Scientist: The target is the glycine cleavage system transcriptional repressor.

Target sequence: MTAFSNHQIVLTAIGEDRPGIVSELTQLVSDCHCNIVDSRIAILGSEFTFTMLLSGDMSAISRIEHTLPTKGMVLGLLTMMKRSTTRHTESEFCAGYTLEYTGIDTPGTLSKVTRYFADNNISICSLKSDTYDEEVDTKMRCEIEFNIPVDVDIDQFKISFENLSHTLNVDYIFKRIR

Starting binder: SDEEEYERGARLLGISVEELKEILAAMAEAGIFDEDEPIIFSGPPATEEGRRLFLELMQEAVEAYRRR

Computed backbone of the complex, before any changes:
């Protein structure tokens, strides 16, 4: 089964964020019999960009290639697609987690957090951030979903993040979701 | 053609063709996709906010994949 799932495609969707838009796209992916190997999202105000690396057999990839443009038009989204022969496999991951952090909205905090993930060879599956006012400060909240490869020590990753959180002055919670 | 699709994608994203090619080359170099595979754009033009999010997200993805 996985030998027939060696075809991959990257899709990106850009447009207005509204309730259910991401689930519409992931439902299309599921209906085409594609599997999500990696995904990333950014949301700012009323806009979003959502990108997914999908895997599937040849017919699944062909199906998403032919259906996404029409679905995107119905949803009002700019879409971009490009095939990949990169050899990403799901079998390298065994657990999914979320990291949620909050703190004063300081420039560069998100880039430092995402660099920490990259330095530890952890791909971010989704990222959602928003800002809110609390008294005199503008605060930010960020939620990062990620998978941990089987050979990465999650406890050490959490411990090292604790140190980073102090330099960033953020409160945080790790939560296992799979 | 590939060049026509790059021109269309750049127009839809509101960036130069040169900037689009740089982003896509960086993604290919990072191993996210193959440089010589065709790219397909569809849909309405992005807003300025959507363009900014796209550029940030693609840069973030490139950095993440360079470390894999």
């Amino acid at each position: 089964m996985t030998a027939f799932s060696n075809h991959q495609i990257v899709l990106t969707a850009i447009g207005e964020d509204r309730p259910g838009i991401v689930s519409e796209l992931t439902q299309l992916v599921s209906d085409c019999h594609c599997n999500i190997v990696d995904s990333r999202i950014a949301i700012l105000g009323s806009e979003f960009t959502f990108t997914m690396l999908l895997s599937g057999d040849m017919s699944a990839i062909s199906r998403i290639e032919h259906t996404l443009p029409t679905k995107g038009m119905v949803l009002g989204l700019l879409t971009m697609m490009k095939r990949s022969t990169t050899r990403h496999t799901e079998s390298e991951f065994c657990a999914g987690y979320t990291l949620e952090y909050t703190g004063i909205d300081t420039p560069g905090t998100l880039s430092k957090v995402t660099r920490y993930f990259a330095d530890n060879n952890i791909s971010i599956c989704s990222l959602k951030s928003d800002t809110y006012d609390e008294e005199v400060d503008t605060k930010m909240r960020c939620e990062i979903e990620f998978n941990i490869p089987v050979d990465v020590d999650i406890d050490q990753f959490k411990i090292s993040f604790e140190n980073l959180s102090h330099t960033l002055n953020v409160d945080y919670i790790f939560k296992r979701i799979r | 053609s590939d060049e026509e699709e790059y021109e269309r994608g750049a127009r839809l994203l509101g960036i130069s063709v040169e900037e689009l090619k740089e982003i896509l080359a960086a993604m290919a170099e990072a191993g996210i996709f193959d440089e010589d595979e065709p790219i397909i754009f569809s849909g309405p033009p992005a807003t300025e906010e959507g363009r900014r999010l796209f550029l940030e997200l693609m840069q973030e993805a490139v950095e993440a994949y360079r470390r894999r």

Colleague: All structures and binding outcomes here are computed predictions, not measurements.

Scientist: What happens to binding if we go with D34Y/L57A/E63Y in the binder?

Colleague: It is predicted to get weaker. In a binder loop, Tyr34 loses Asp34's hydrogen bonds to target Thr85. On helix 3, Leu57 lies against target Arg40, Ile41, Thr49 and Thr51, whereas the short alanine only grazes Thr49. Either loss could matter. Position 63 makes no lasting contact.

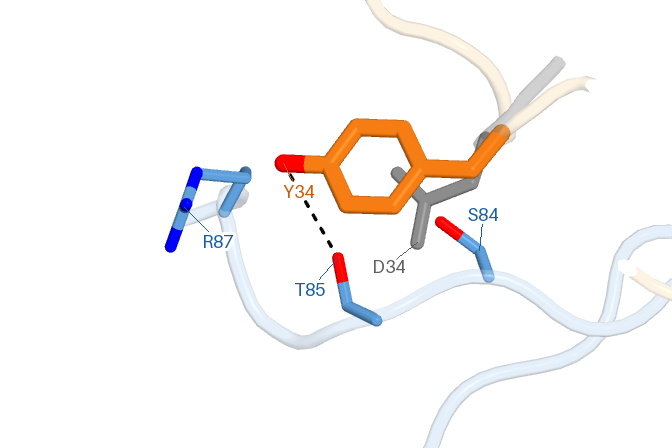
D34Y near target Ser84, Thr85 and Arg87, with the old side chain gray, the new one orange and target residues blue. Here and below, any dashes link polar atoms that lie close in one sampled model; a bond that most other predictions lack is treated as absent in the text.

Scientist: Is complex formation favoured or disfavoured by E37Y/I40Y/L53V?

Colleague: Strongly disfavoured, in the prediction. Both tyrosines keep the parent's contacts. But Leu53, on the binder's third helix, reaches target Ala42, Ile43, Leu44, Glu47 and Phe48, and valine retains only Leu44. It is probably too short for this patch.

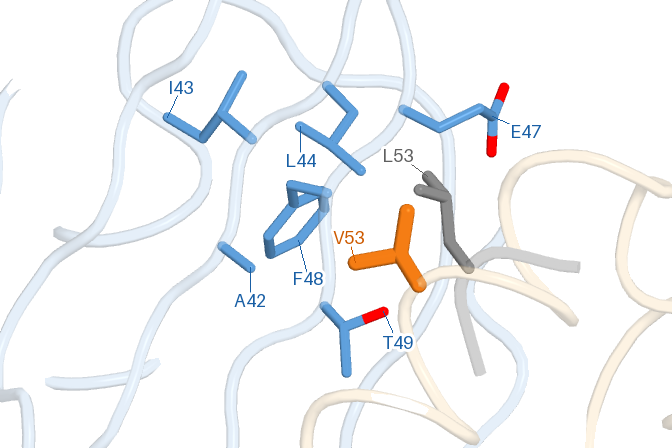
L53V beside target Ala42, Ile43, Leu44, Glu47 and Phe48.

Scientist: Will D34N/L53I let the binder engage the target more strongly?

Colleague: No, far less strongly, as modelled. Asn34 loses the hydrogen bonds to target Lys82 and Thr85. Ile53 adds target Thr49 but misses Ala42, Ile43 and Phe48. Like valine, it branches close to the backbone, so shape may matter as well as size.

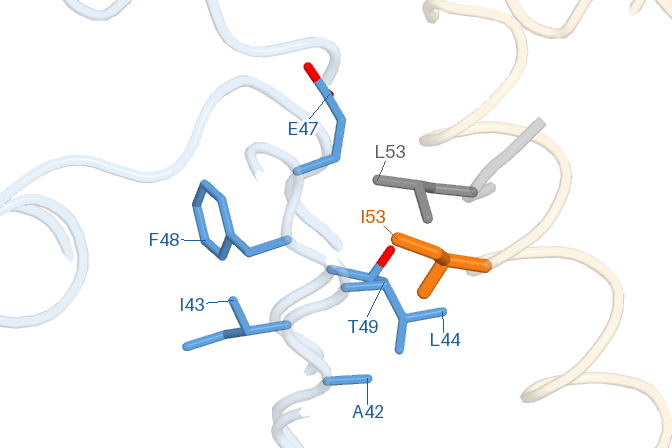
L53I beside target Ala42, Leu44, Phe48 and Thr49.

Scientist: What verdict would you give F33H/G43D/T47V?

Colleague: Very unfavourable; no reliable complex is predicted. In the parent's loops, Phe33 rests on target Val10, Lys82 and Ser84, Gly43 skims target Leu77 and Leu78, and Thr47 hydrogen-bonds to target Glu47. The mutant brings polar groups toward two greasy spots and removes that hydroxyl, so any of the three could be responsible.

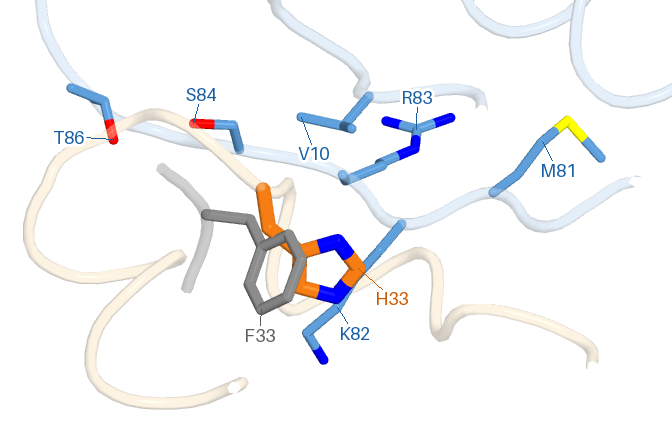
F33H laid onto the parent's pose, near target Val10, Lys82 and Ser84.

Scientist: What happens with F33R/S42H?

Colleague: Predicted binding drops sharply, with no dependable pose. Arg33 would put positive charge beside target Val10 and Lys82. Ser42, in the binder's strand, pairs with target Thr79 through the backbone and touches Pro69, where histidine might be crowded.

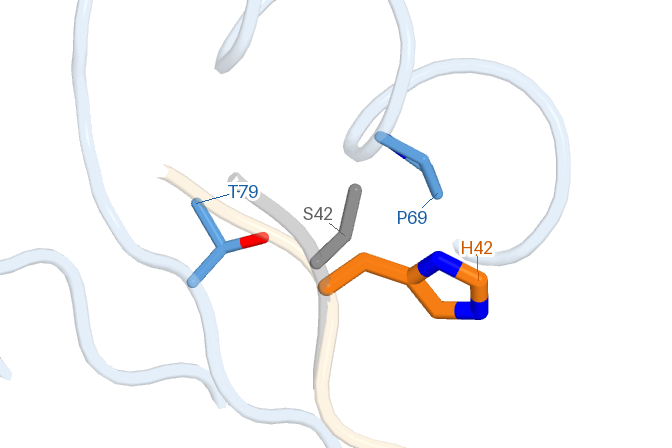
S42H laid onto the parent's pose, near target Pro69 and Thr79.

Scientist: Does I32M/F33M/E49Y favour complex formation?

Colleague: It is computed to disfavour it heavily. In the binder loop, Met32 loses the backbone hydrogen bond to target Ser84, and Met33 keeps target Val10 and Lys82 but leaves Ser84. Flexible methionines may hold the loop less firmly. Tyr49 contacts target Leu44 and Glu47, just as the glutamate does.

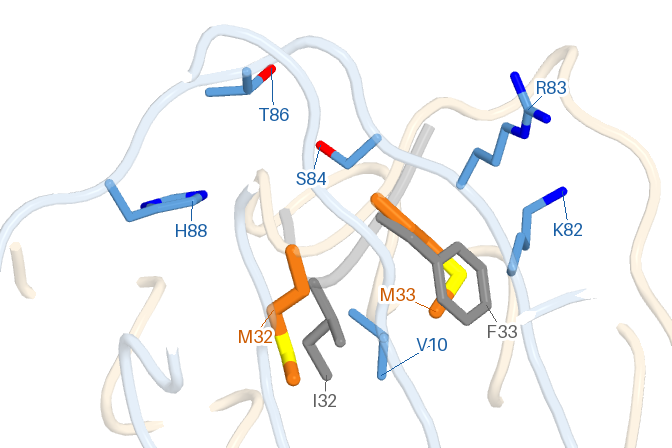
F33M and I32M near target Val10, Lys82 and Ser84.

Scientist: Will M27L/I40Y/Y65F strengthen engagement?

Colleague: No, it is expected to be much weaker. Without its hydroxyl, binder residue 65 on helix 3 cannot hydrogen-bond to target Asp38, and it touches target His88 instead. Tyr40 keeps its backbone pairing with target Met81 but loses the side-chain contact. Position 27 has no stable target contact either way.

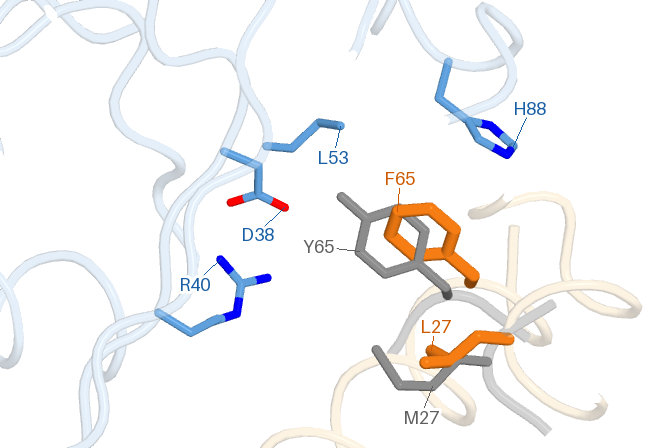
Y65F and M27L, with target Asp38, Arg40 and His88.

Scientist: What is your verdict on S42I/L57M?

Colleague: Unfavourable; predicted binding goes down. Yet Ile42 stays on target Pro69 and adds a backbone hydrogen bond to Thr79, while Met57 keeps leucine's partners and adds target Ala42. Binder residues 34 and 54 each lose a contact, but the contacts don't clearly explain the decline.

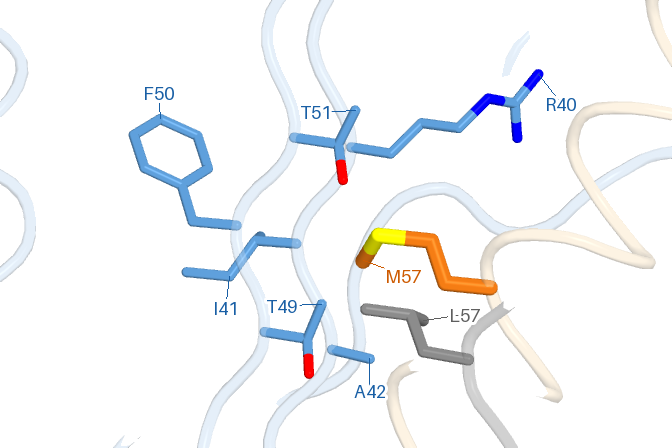
L57M among target Arg40, Ile41, Ala42, Thr49 and Thr51.

Scientist: What happens if we go with L24K/G43P?

Colleague: Modelled binding gets far weaker, and the binder has no convincing placement. In the parent, Leu24 on helix 2 only brushes target Met80, and Gly43 is similarly light on target Leu77 and Leu78. Lysine might disturb the binder's core, or proline might forbid a backbone shape that glycine allows.

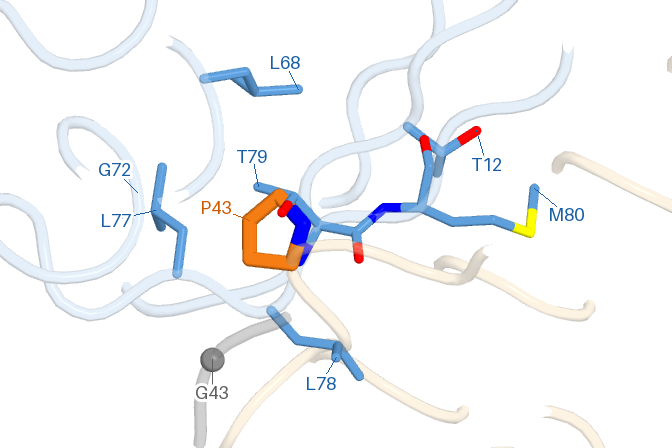
G43P laid onto the parent's pose, near target Leu77, Leu78 and Thr79.

Scientist: Is the complex favoured or disfavoured by L13A/E35I?

Colleague: Strongly disfavoured, by prediction. Leu13 on the binder's first helix leans on target Leu78, which alanine hardly reaches, so lost hydrophobic contact is a plausible cause. Ile35 keeps the loop's backbone bond to target Lys82, though neighbouring Asp34 loses a hydrogen bond to target Thr85.

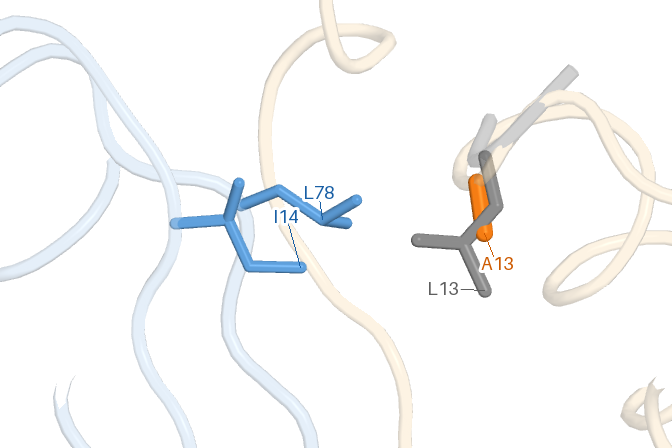
L13A near target Ile14 and Leu78.

Scientist: Will L13Y/L24E/I39L make the binder engage more strongly?

Colleague: No, less strongly, the prediction says. Tyr13 adds target Ile14 to Leu78, Glu24 forms a salt bridge with target Lys82, and Leu39 keeps target Met80 and Lys82. However, binder Thr47 and Phe54 lose hydrogen bonds to target Glu47 and Thr49. New contacts need not mean a better overall fit.

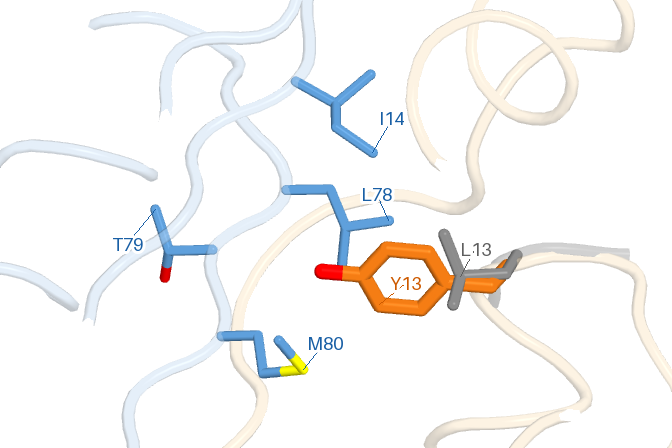
L13Y near target Ile14, Leu78 and Met80.

Scientist: How would you judge F33R/L57M/A64D?

Colleague: Very unfavourable; the prediction finds no trustworthy pose. Binder Ala64 only just reaches target Arg40, so aspartate's effect is unclear. L57M has already appeared in a mutant that keeps its pose, whereas both F33R mutants lose theirs. That casts suspicion on a charge beside target Val10 and Lys82.

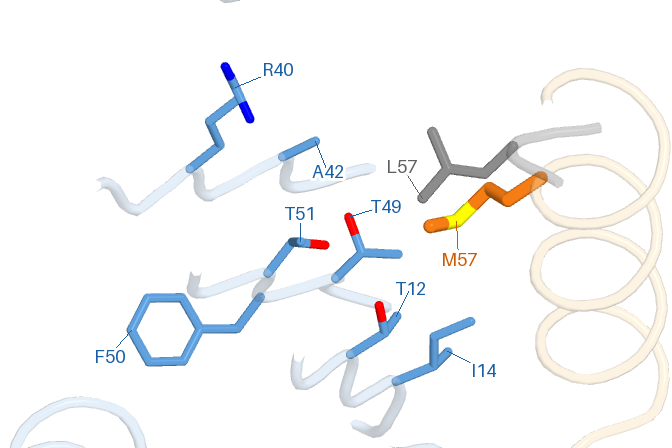
L57M with target Arg40, Ala42, Thr49 and Thr51.

Scientist: What does L12N/D34S/I39M do to binding?

Colleague: It is predicted to weaken it greatly. Ser34 keeps one hydrogen bond to target Thr85 but loses the backbone bond to Lys82. Asn12 still meets target Leu78, though a polar amide is probably a poorer partner than leucine. Met39 preserves the contacts with target Met80 and Lys82.

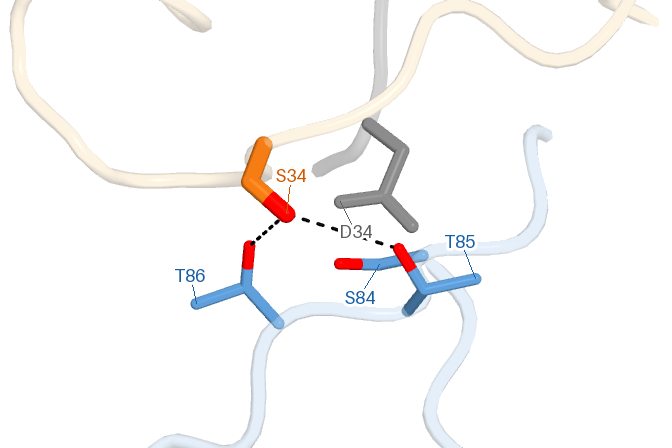
D34S near target Ser84, Thr85 and Thr86.

Scientist: Is complex formation favoured by L13F/I32L/Y65A?

Colleague: No, it is heavily disfavoured in the model. Ala65 gives up target Asp38 entirely. Phe13 reaches target Ile14 as well as Leu78, and Leu32 keeps its backbone bond to target Ser84, but binder Asp34 and Glu35 lose theirs to target Lys82. Both mutants lacking Tyr65 fare badly, which suggests its hydroxyl matters.

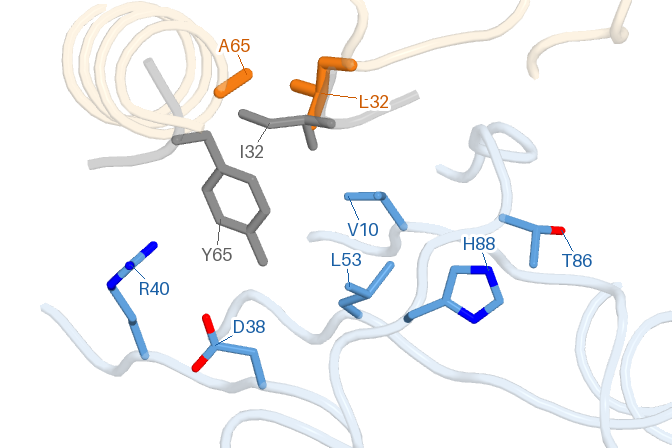
I32L and Y65A, with target Val10, Asp38 and Arg40.

Scientist: Will I40R/T47S/A61I let the binder engage more strongly?

Colleague: Yes, more strongly, as predicted, so this becomes the parent. On helix 3, Ala61 scarcely reaches target Arg40, while isoleucine sits against both Arg40 and Thr51, plausibly filling a gap. Ser47 keeps a hydroxyl bonded to target Glu47. Binder Arg40 keeps the backbone pairing with target Met81 but loses the side-chain contact. Binder Phe54 also loses its contacts with target Thr49, so those seem dispensable. No single mutation can take the credit.

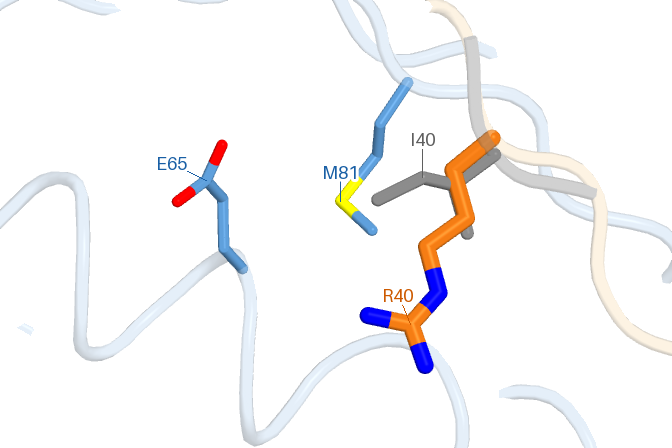
I40R near target Glu65 and Met81.

Scientist: What verdict would you give F33V/I39V?

Colleague: Favourable; computed binding goes up, and both valines join the parent. Val33 keeps target Val10 and Lys82 while releasing Ser84, and Val39 keeps target Met80 and Lys82. Binder Asp34 loses a hydrogen bond to target Thr85, and binder Glu35 one to Lys82, so contacts don't explain the gain. Compact hydrophobic side chains may let the loop settle better.

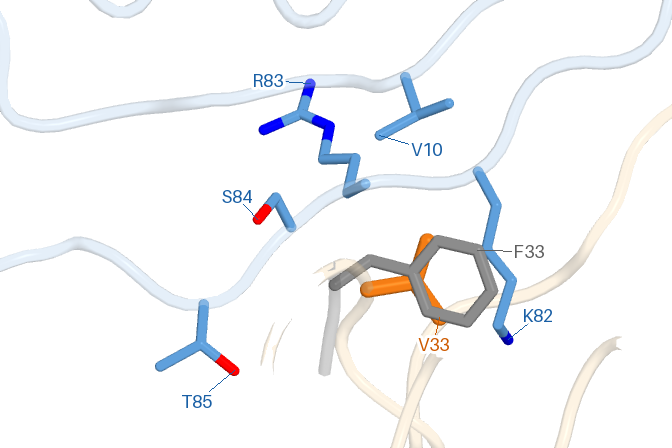
F33V near target Val10, Lys82 and Ser84.

Scientist: What happens to binding with E37R/E49Y?

Colleague: Nothing really; it is predicted to be roughly unchanged, and the parent stays. Arg37 keeps the backbone bond to target Lys82, which needs no particular side chain, but puts positive charge near target Arg83. Tyr49 adds target Leu44 to Glu47. The effects may be small or may cancel.

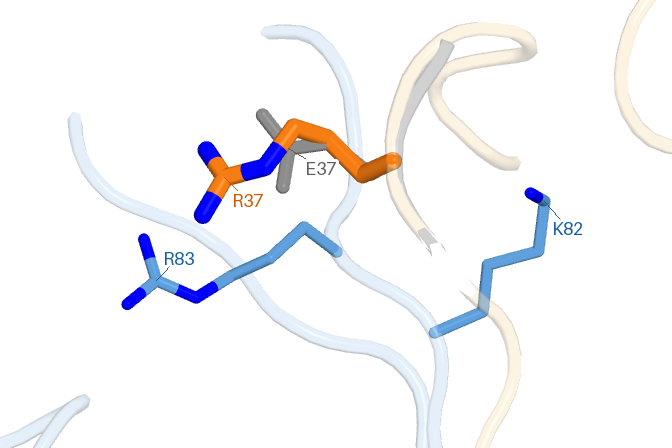
E37R beside target Lys82 and Arg83.

Scientist: Is complex formation favoured or disfavoured by E35K/F54M?

Colleague: Neither; predicted formation is about the same, so the parent stays. Binder residue 35 only grazes target Lys82 with either charge. On helix 3, Phe54 covers target Thr12, Ile14, Thr49 and Met80, while methionine keeps just Ile14 and Thr49. An aromatic ring seems not to be essential there.

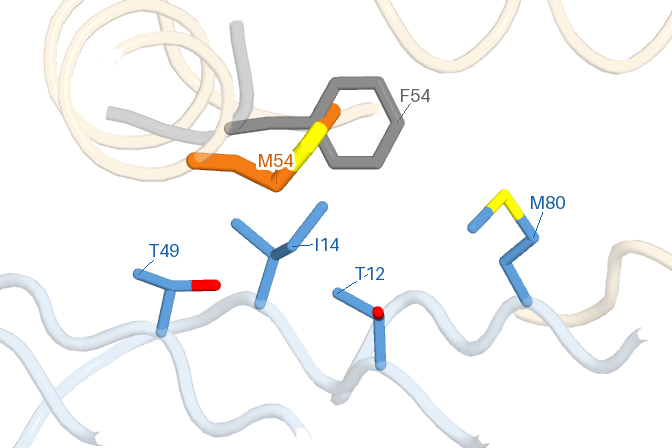
F54M near target Thr12, Ile14, Thr49 and Met80.

Scientist: Which design comes out best?

Colleague: The one carrying F33V/I39V/I40R/T47S/A61I. Its predicted binding is far better than the starting binder's, and its modelled interface is confident.

Its sequence: SDEEEYERGARLLGISVEELKEILAAMAEAGIVDEDEPVRFSGPPASEEGRRLFLELMQEIVEAYRRR

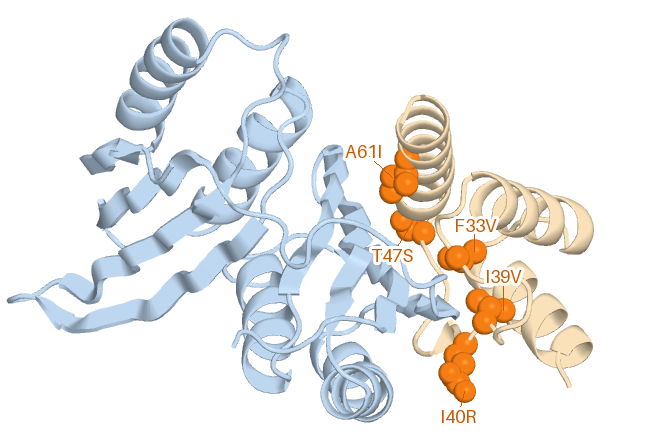
The final complex, with the target pale blue, the binder pale orange and side chains that differ from the start as orange spheres.

Scientist: So what does this target want from a binder?

Colleague: The predictions favour a binder strand, residues 40 to 42, paired through its backbone with target Met81 and Thr79, and a hydrophobic helix face against the target's strands. On that helix they favour leucine at 53 and 57, phenylalanine or methionine at 54, isoleucine at 61 and Tyr65 hydrogen-bonded to target Asp38.

Elsewhere in the binder, they favour Leu12 and Leu13 on target Leu78, valines at 33 and 39 around target Lys82, Asp34 holding its backbone against Lys82, arginine at 40, Gly43, and a hydroxyl at 47 for target Glu47.

They argue against polar or charged residues at binder position 33, valine or isoleucine at 53, replacing Gly43 or Asp34, and removing Tyr65's hydroxyl. Since every mutant combines mutations, each of these preferences is an inference.